# Mutating an antibody against a Helotiales HET-domain-containing protein

Target sequence: MRLLQYNNDGELSLTKDFIGDEIPKYTVLSHTWGADTEEVTYRDLINSTGKSKVGYEKIRFCGGQARRDDLHNFWVDTCCINKSSDRELSEAINSMFRWYRKAAKCYVYLTDVSTNDQIDLSLQPWEAAFGNSRWFTRGWTLQELIAPLSVEFFYSNGNRLGDKKSLEGQLHKITGIPVSALQSSPLSEFSFDERIS

Starting antibody Fv, numbered sequentially along each chain: VH: EVQLVESGGGLVQPGGSLRLSCAASGFNFSLYPMSWVRQAPGKGLEWVANIFPLVSKTYYLDSLKGRFTISRDNAKNSLYLQMNSLRAEDTAVYYCARQLPFQSDALDPWGQGTLVTVSS VL: DIQMTQSPSSLSASVGDRVTITCRASQGIDSDLAWYQQKPGKAPKLLLYAADSLQSGVPSRFSGSGSGTDFTLTISSLQPEDFATYYCQQDYGLPWTFGQGTKVEIK

Structure prediction before any mutation:
């Protein structure tokens, strides 16, 4: 597992590939992908390019939020996985539930939700935009909701919207996931197969 | 090798029901979102439904909602499509397909398809 | 729903030709576009995803470009096994929709 951190000079860098128990404490970013040309990639990081890409703002957000939470390592799927390696991609897919599960925190960055999206007096301003976010329709995001114990949601401007505990009712309404499954450890449901990965 | 094998197609009268199955092998089925896509004879491709892993959240083409039900059994590595109140326009080859991880919801691989014919 | 319009609906070409197929979305879809190849009696096969990313095992003569609303599939030197129908598909928003297809025939 390869992570992101800032060096002493403030430059973003990839760590070595950590194995097993040597993996340090880390946060994960959960996001919808933008255009491929605007996402920061593994190649961008090893070539020290990509700072002008729109997708770099998500990296800056994740690193900034991790630092506010006194965490120094973070993981972003667009750039922490070398997707040109079929072996590395396959290993990442098979490990991803575990990597989200073991994260100290998961940050969900909702690019399509703003603080001023709703003026319906029967709803909070954010509630309709939140329920309609593309994040809930991407194939892998529900796994990214269930696996981590701590999930925090953020508006497009980077301000905190809430977390998995405080938004349980809305999350159940949007996804159909039972509140008990949102509260309970996913490992009790999946402990059968640490051997499969 | 990754394989998807559909079954359960056949001839059915209008208003009838049919249940399609898709047997998956060669990958960890429980981790992947899955889709059904159909193709009427001589026509293009039409997405029907998808289902997410773990919590079985489902989405449908609006015109099929209430008639078609997608489901999965992760213990059996199987995907299902229950089709009720069938109409002549539902005549198609039905494909089971796996969604890509991460950056795209594109479909790879596809099964070979199973033909559903709705005719009186 | 996002409509996907392919052009042309069919074309005739010779082995070795450069072939270009276009796909237009009715609204911006970023780079959330896939290309599929389908031969008669066979299932579709993924060629490209995310507009320009080549699927594993697909020959490098296939390439994709575009973002927003206008996308292109290019076959740099057509081979005998490339005579098929090609479909674009957006995965930007549900329902995912396909273009009507482009049939590439032998001249």
């Amino acid at each position: 597992m390869r992570l992101l951190q800032y060096n002493n000079d403030g430059e973003l860098s990839l760590t070595k590939d950590f194995i097993g128990d040597e993996i340090p404490k880390y946060t994960v970013l959960s996001h919808t992908w933008g255009a491929d040309t605007e996402e920061v990639t593994y190649r961008d990081l090893i070539n020290s390019t990509g700072k002008s890409k729109v997708g770099y703002e998500k990296i800056r957000f994740c690193g900034g939020q991790a630092r506010r939470d006194d965490l120094h390592n973070f993981w972003v799927d667009t750039c922490c996985i070398n997707k040109s390696s079929d072996r590395e991609l396959s290993e990442a897919i098979n490990s991803m539930f575990r990597w989200y599960r073991k994260a100290a925190k998961c940050y969900v960055y909702l690019t399509d939700v703003s603080t001023n999206d709703q003026i319906d007096l029967s709803l909070q301003p954010w509630e309709a935009a939140f329920g309609n976010s593309r994040w809930f329709t991407r194939g892998w995001t529900l796994q990214e909701l269930i696996a981590p114990l701590s999930v925090e949601f953020f508006y497009s401007n980077g301000n905190r919207l809430g977390d998995k505990k405080s938004l349980e009712g809305q999350l159940h309404k949007i996804t159909g996931i039972p509140v008990s499954a949102l509260q309970s450890s996913p490992l009790s449901e999946f402990s059968f197969d640490e051997r499969i990965s | 090798e990754v394989q998807l094998v559909e079954s359960g197609g056949g001839l059915v009268q209008p208003g009838g029901s049919l249940r399609l199955s898709c047997a998956a092998s060669g990958f960890n089925f429980s981790l992947y979102p899955m889709s059904w896509v159909r193709q009427a004879p001589g026509k293009g491709l039409e997405w029907v439904a998808n289902i997410f892993p773990l919590v079985s959240k489902t989405y449908y083409l609006d015109s099929l909602k209430g008639r078609f039900t997608i489901s999965r059994d992760n213990a059996k590595n199987s995907l299902y499509l229950q089709m009720n109140s069938l109409r002549a326009e539902d005549t198609a080859v039905y494909y089971c397909a796996r969604q890509l991880p991460f950056q795209s919801d594109a479909l790879d691989p596809w099964g070979q398809g199973t033909l559903v014919t709705v005719s009186s | 729903d996002i409509q996907m319009t392919q052009s042309p609906s069919s074309l005739s070409a010779s082995v070795g030709d450069r072939v270009t197929i276009t796909c237009r979305a009715s609204q911006g879809i970023d780079s959330d576009l896939a290309w599929y190849q389908q031969k008669p009696g066979k299932a579709p096969k993924l060629l490209l995803y995310a507009a320009d990313s080549l699927q594993s095992g697909v020959p490098s003569r296939f390439s994709g470009s575009g973002s927003g609303t206008d996308f292109t599939l290019t076959i740099s030197s057509l081979q005998p096994e490339d005579f098929a129908t090609y479909y674009c598909q957006q995965d930007y928003g549900l329902p995912w929709t396909f273009g009507q297809g482009t049939k590439v025939e032998i001249k």

All structures and binding effects described here are computed, not measured.

## Trial 1

Is heavy-chain Phe102Met expected to enhance or reduce affinity?

Prediction: Expected to enhance it. In CDR-H3, Phe102 lies against target Trp33, Ile81, Leu89, Ile93 and Met96. Methionine gives up Leu89 and Ile93, so its advantage may lie in flexibility that suits this hydrophobic pocket. The variant becomes the parent sequence.

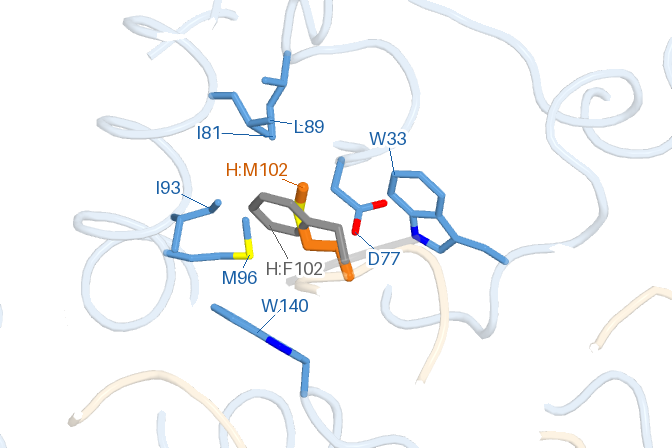
Heavy-chain Phe102Met (old side chain gray, new orange) among target Trp33, Ile81 and Met96 (blue). The close-ups each come from a single predicted structure, whose polar contacts are dashed; the discussion ignores those that don't recur across predictions.

## Trial 2

Is heavy-chain Pro33Val with Gln103Leu likely to harm binding?

Prediction: No, likely neutral. Val33 keeps target Gly139 but loses Trp140, while Leu103 trades target Trp33 for Thr78. Heavy-chain Pro101 gains a backbone hydrogen bond to target Trp140, perhaps offsetting the lost salt bridge between heavy-chain Asp105 and target Arg138. Neither mutation is kept.

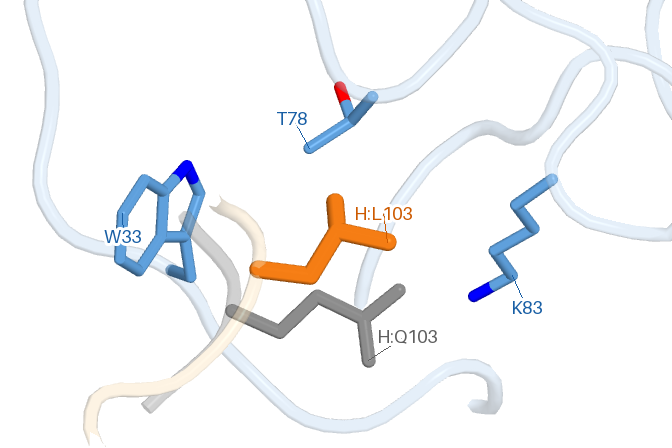
Heavy-chain Gln103Leu near target Trp33, Thr78 and Lys83.

## Trial 3

I need a binder at least as good as the parent sequence. Does heavy-chain Leu54Ile clear that bar?

Prediction: Yes, it roughly matches it. This CDR-H2 residue stays against target Phe97 and Gln143 and exchanges Phe190 for Ile146, one hydrophobic partner for another. The parent sequence stands.

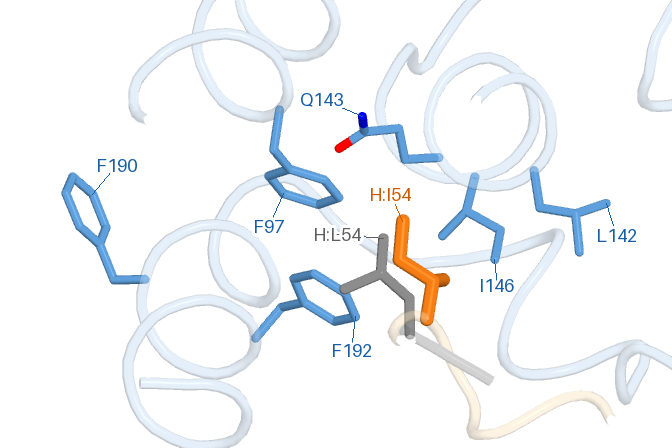
Heavy-chain Leu54Ile beside target Phe97, Gln143, Ile146 and Phe190.

## Trial 4

Are heavy-chain Val55Trp and Lys57Ile, with light-chain Ser53Lys, bad news for binding?

Prediction: Yes, very bad news. No reliable complex emerges, and the mutations are dropped. Val55 sits against target Ile146 and Ile177, where tryptophan may be too bulky. Lys57's hydrogen bond to the target Thr175 backbone is also forfeited, while Ser53 only grazes target Asp36.

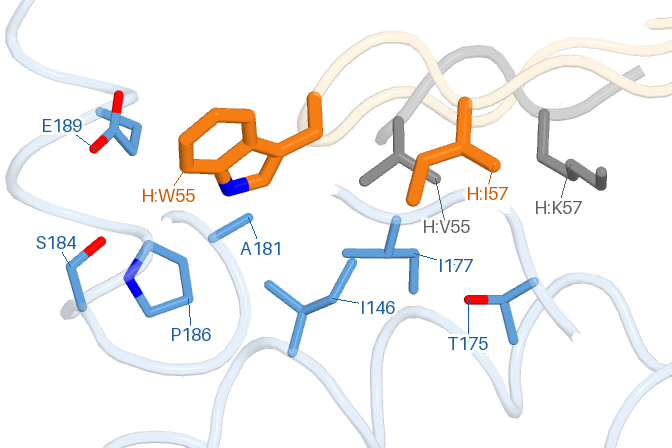
Heavy-chain Val55Trp and Lys57Ile near target Ile146, Thr175 and Ile177.

## Trial 5

Should heavy-chain Ser30Phe, with light-chain Asp30Ser, Ser31Arg and Ser53Gly, raise or lower affinity?

Prediction: Expected to raise it. Heavy-chain Phe30 reaches target Phe192, Arg195 and Ile196, where serine had no lasting contact. Light-chain Arg31 adds a hydrogen bond to the target Gly34 backbone, and Gly53 still only brushes target Asp36. Together the gains seem to outweigh losing Asp30's salt bridge to target Arg134. All four mutations carry forward.

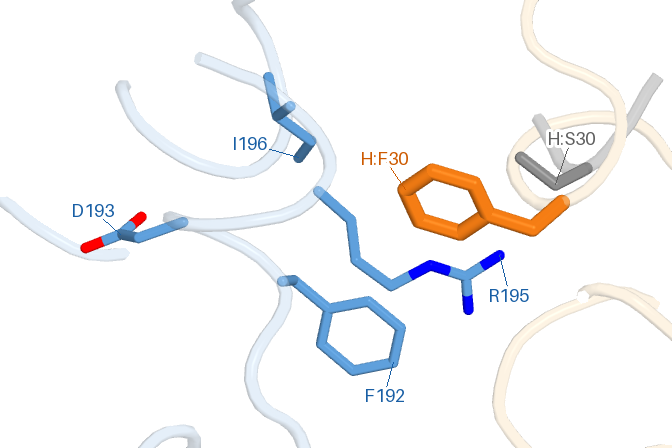
Heavy-chain Ser30Phe beside target Phe192, Arg195 and Ile196.

## Trial 6

Is light-chain Arg31Trp with Gly53Ala likely to harm binding?

Prediction: Yes, likely very harmful. The variant has no dependable placement and is discarded. A rigid tryptophan may fit poorly where Arg31 bonds to the target Gly34 backbone, though alanine near target Asp36 could also contribute.

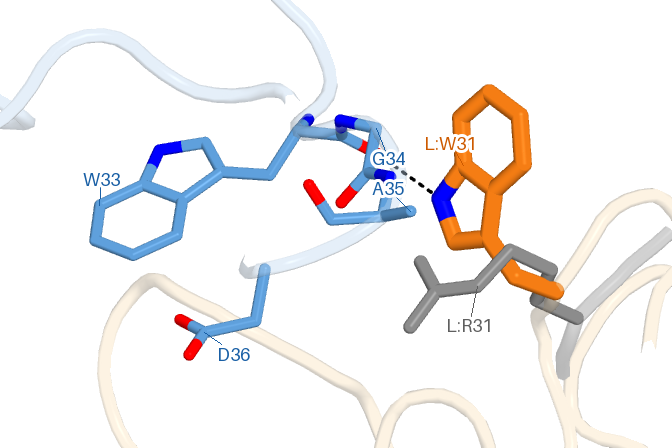
Light-chain Arg31Trp by target Gly34, Ala35 and Asp36.

## Trial 7

Does a variant with heavy-chain Leu31Trp, Tyr32Met, Pro33Tyr and Phe52Thr at least equal the parent sequence?

Prediction: No, it falls far short. The original residues cover target Asn94, Trp140, Gly139 and Leu142, and the replacements yield no credible complex. Large rings at 31 and 33 may crowd this surface, but no single cause is isolated. None is kept.

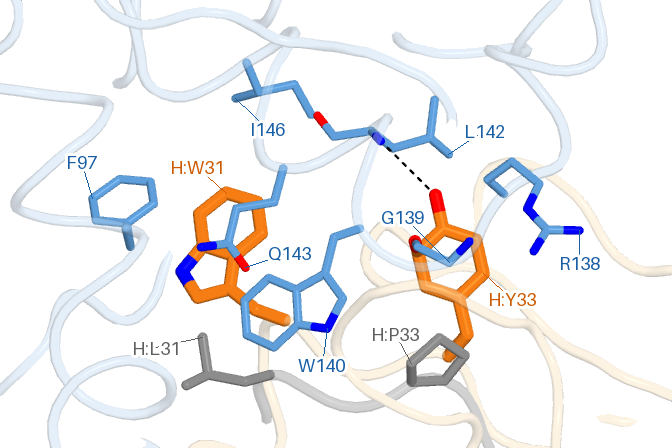
Heavy-chain Leu31Trp and Pro33Tyr near target Gly139, Trp140 and Gln143.

## Trial 8

Is heavy-chain Pro33Asn with Pro101Trp bad news for binding?

Prediction: Yes, very bad news. The binding mode becomes uncertain, and both are dropped. Pro33 rests on target Gly139, and Pro101 on Ile93 and Trp140. Polar asparagine and bulky tryptophan may both disturb these close fits.

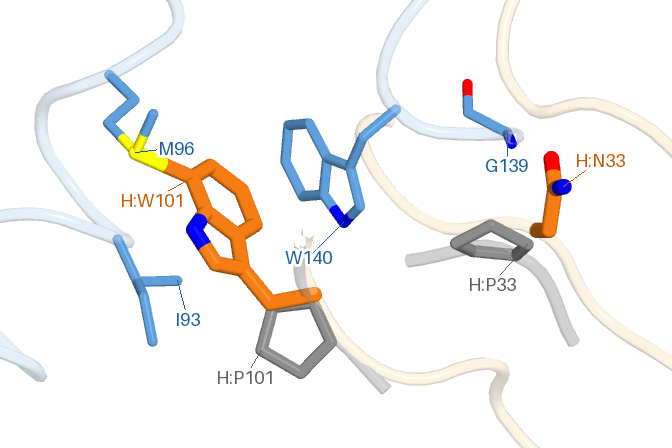
Heavy-chain Pro101Trp and Pro33Asn near target Ile93, Gly139 and Trp140.

## Trial 9

Is heavy-chain Pro53Gly with Lys57Val expected to enhance or reduce affinity?

Prediction: Expected to enhance it. Lys57 only skims target Thr175 and Gly176 in this parent sequence, whereas valine settles onto Gly176 and Ile177, a plausible nonpolar match. Position 53 has no persistent contact either way, though glycine may loosen CDR-H2. Both are kept, despite heavy-chain Phe30 losing target Arg195 and Ile196.

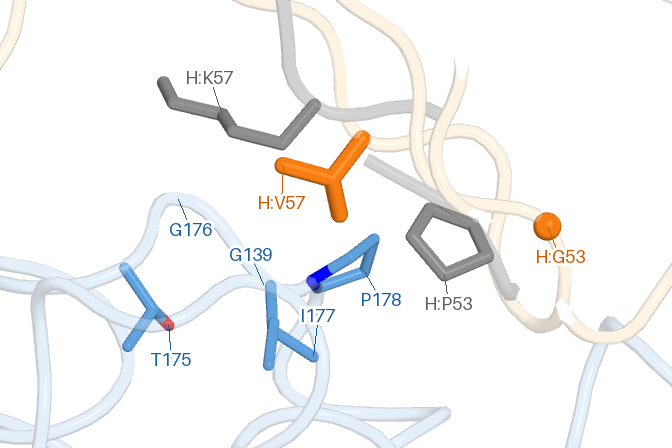
Heavy-chain Lys57Val and Pro53Gly with target Gly139, Gly176 and Ile177.

## Trial 10

Is heavy-chain Leu54Ile likely to harm binding in this new parent sequence?

Prediction: No, likely neutral. Isoleucine holds target Phe97 and Gln143 and releases Phe192. The site seems to accept either isomer, and leucine stays.

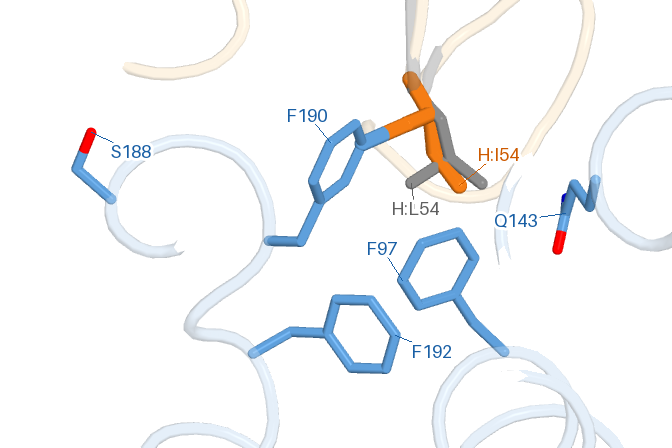
Heavy-chain Leu54Ile beside target Phe97, Gln143 and Phe192.

## Trial 11

I need to match or beat the parent sequence. Do heavy-chain Phe52Leu, Leu54Ile and Ser104Arg together clear that bar?

Prediction: Yes, they surpass it. Leu52 keeps target Leu142 but leaves Gly139, Ile54 again releases Phe192, and Arg104 only grazes target Trp33. These contacts do not explain the gain. Since Leu54Ile alone is neutral, the other mutations probably matter. All three carry forward.

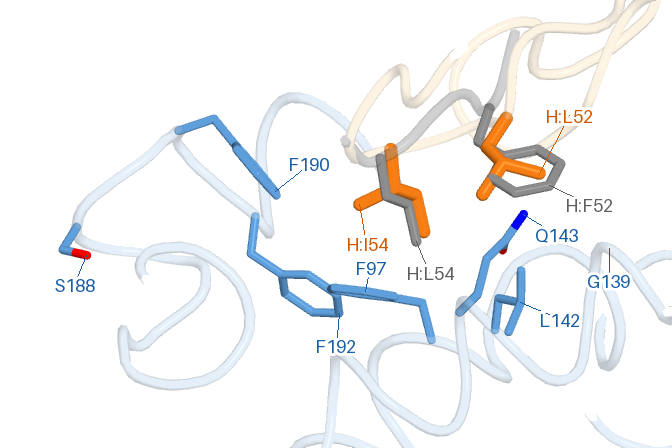
Heavy-chain Leu54Ile and Phe52Leu near target Phe97, Gly139 and Leu142.

## Trial 12

Are heavy-chain Asn28Thr, Ile54Leu and Met102Phe bad news for binding?

Prediction: Yes, bad news. Thr28 gains a hydrogen bond to target Asn94, Leu54 keeps the same partners, and Phe102 adds target Ile81, Lys83 and Leu89. More contact evidently need not mean a better fit. Trial 1 makes Phe102 the leading suspect. The parent sequence stands.

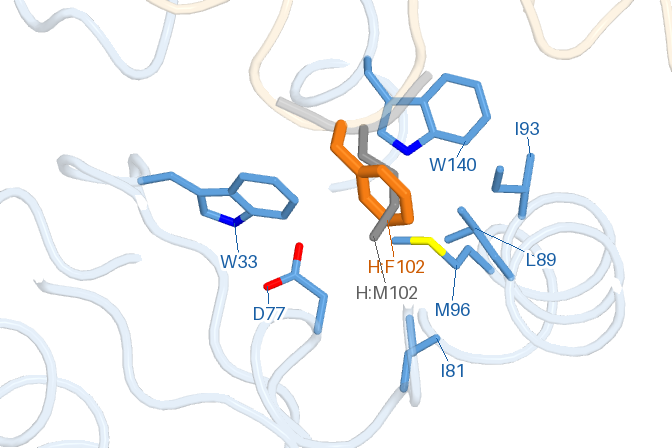
Heavy-chain Met102Phe among target Trp33, Ile81, Leu89 and Met96.

## Trial 13

Should heavy-chain Tyr32Trp, Gly53Asn and Pro101Leu, with light-chain Ser30Leu, raise or lower affinity?

Prediction: Expected to lower it sharply. No trustworthy complex forms, and all are discarded. Tyr32 and Pro101 both meet target Trp140, while Gly53 and Ser30 only brush target Gln143 and Arg134, respectively. As in trial 8, losing proline may unsettle CDR-H3, though this is never tested alone.

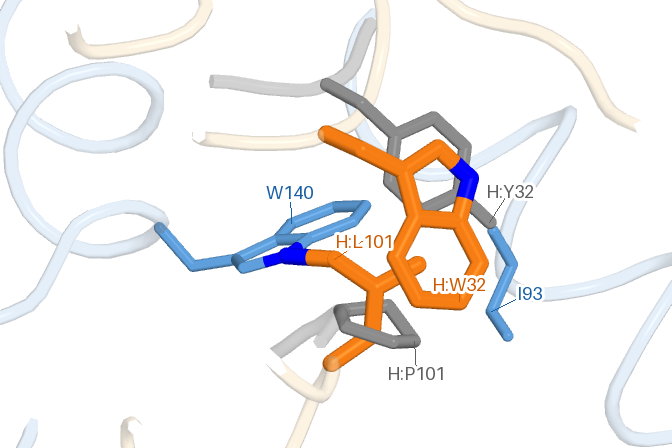
Heavy-chain Pro101Leu and Tyr32Trp by target Ile93 and Trp140.

## Trial 14

Is heavy-chain Pro33Ile likely to harm binding?

Prediction: No, likely beneficial. Isoleucine keeps target Gly139 and gives up Trp140. Elsewhere, heavy-chain Val55 reaches target Ala181, and heavy-chain Gln103 gains contact with target Arg138 and a hydrogen bond to the Trp33 backbone. The branched side chain may seat the neighboring loops better. It is kept.

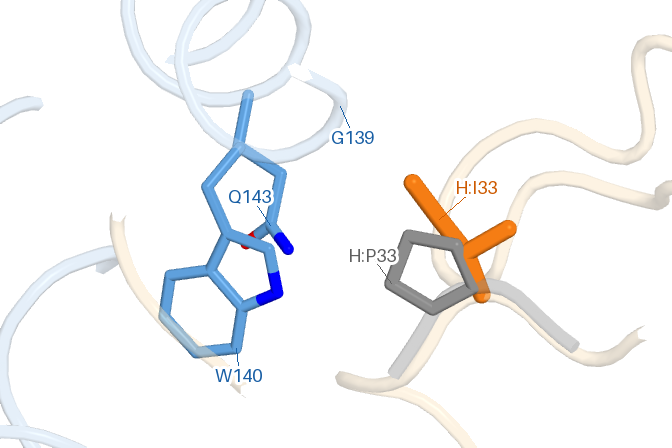
Heavy-chain Pro33Ile near target Gly139, Trp140 and Gln143.

## Trial 15

Is the heavy-chain Tyr32Trp variant at least as good as the parent sequence?

Prediction: Yes, it is about equal. The larger ring turns glancing contact with target Ile93 and Trp140 into closer packing, without a clear benefit. This suggests that Trp32 alone does not explain trial 13. Tyrosine stays.

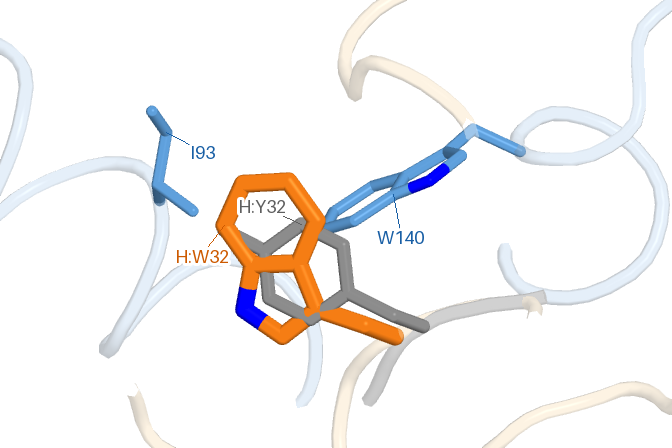
Heavy-chain Tyr32Trp against target Ile93 and Trp140.

## Trial 16

Is heavy-chain Ile33Asn bad news for binding?

Prediction: Yes, bad news. Asparagine replaces nonpolar contact with target Gly139 by a hydrogen bond to its backbone. Hydrogen bonds from heavy-chain Asn28 to target Asn94 and from heavy-chain Gln103 to target Trp33 disappear, although others form. The new bonds may not repay the cost of burying a polar group. Isoleucine stays.

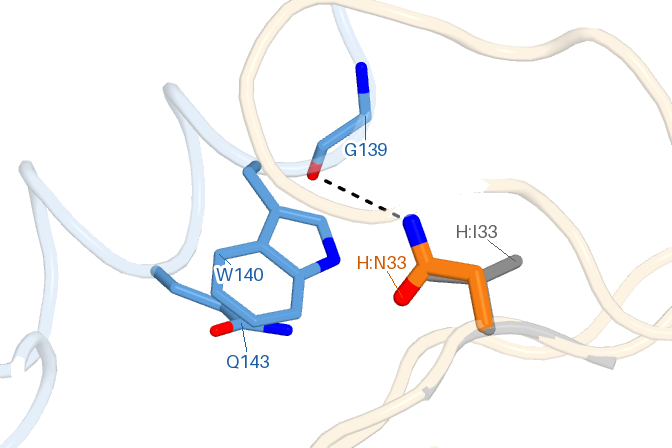
Heavy-chain Ile33Asn near target Gly139, Trp140 and Gln143.

## The final design

The best design comes from trial 14 and combines the mutations of trials 1, 5, 9, 11 and 14. It is predicted to bind far better than the starting antibody, with a confidently modelled interface.

Final sequence: VH: EVQLVESGGGLVQPGGSLRLSCAASGFNFFLYIMSWVRQAPGKGLEWVANILGIVSVTYYLDSLKGRFTISRDNAKNSLYLQMNSLRAEDTAVYYCARQLPMQRDALDPWGQGTLVTVSS VL: DIQMTQSPSSLSASVGDRVTITCRASQGISRDLAWYQQKPGKAPKLLLYAADGLQSGVPSRFSGSGSGTDFTLTISSLQPEDFATYYCQQDYGLPWTFGQGTKVEIK

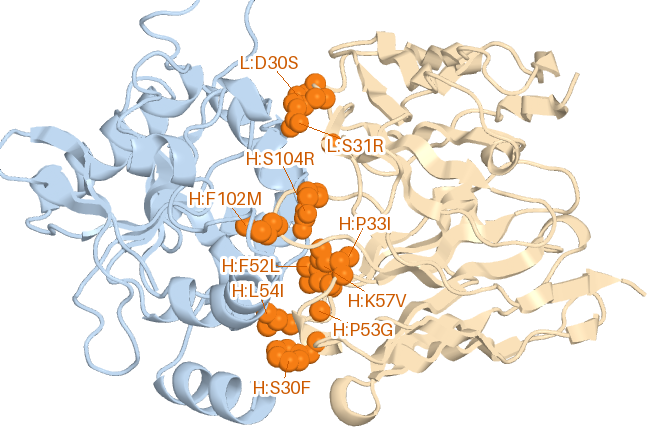
The final complex, with the target pale blue, the binder pale orange and mutated side chains as orange spheres.

## What this target wants

The predictions favor moderately sized nonpolar side chains at the heavy-chain core: flexible Met102 against target Trp33, Ile93 and Met96, Ile33 over Gly139, and Pro101 against Ile93 and Trp140. Aliphatic residues at heavy-chain 52, 54, 55 and 57 cover target Leu142, Phe97, Ile146 and Ile177, with leucine or isoleucine equally suitable at 54. Heavy-chain Phe30 extends the surface to target Ile196.

The modelled polar anchors are acidic: heavy-chain Asp105 and light-chain Asp32 and Asp91 pair with target Arg138, and Asp32 also with Arg134. Heavy-chain Gln103 and light-chain Arg31 hydrogen-bond to the backbone of the target loop spanning His31 to Gly34.

The predictions disfavor asparagine at heavy-chain 33 and phenylalanine at 102. Replacing Pro101, or placing large aromatics at heavy-chain 31, 33 or 55 or light-chain 31, also looks risky, although those mutations appear only in combinations.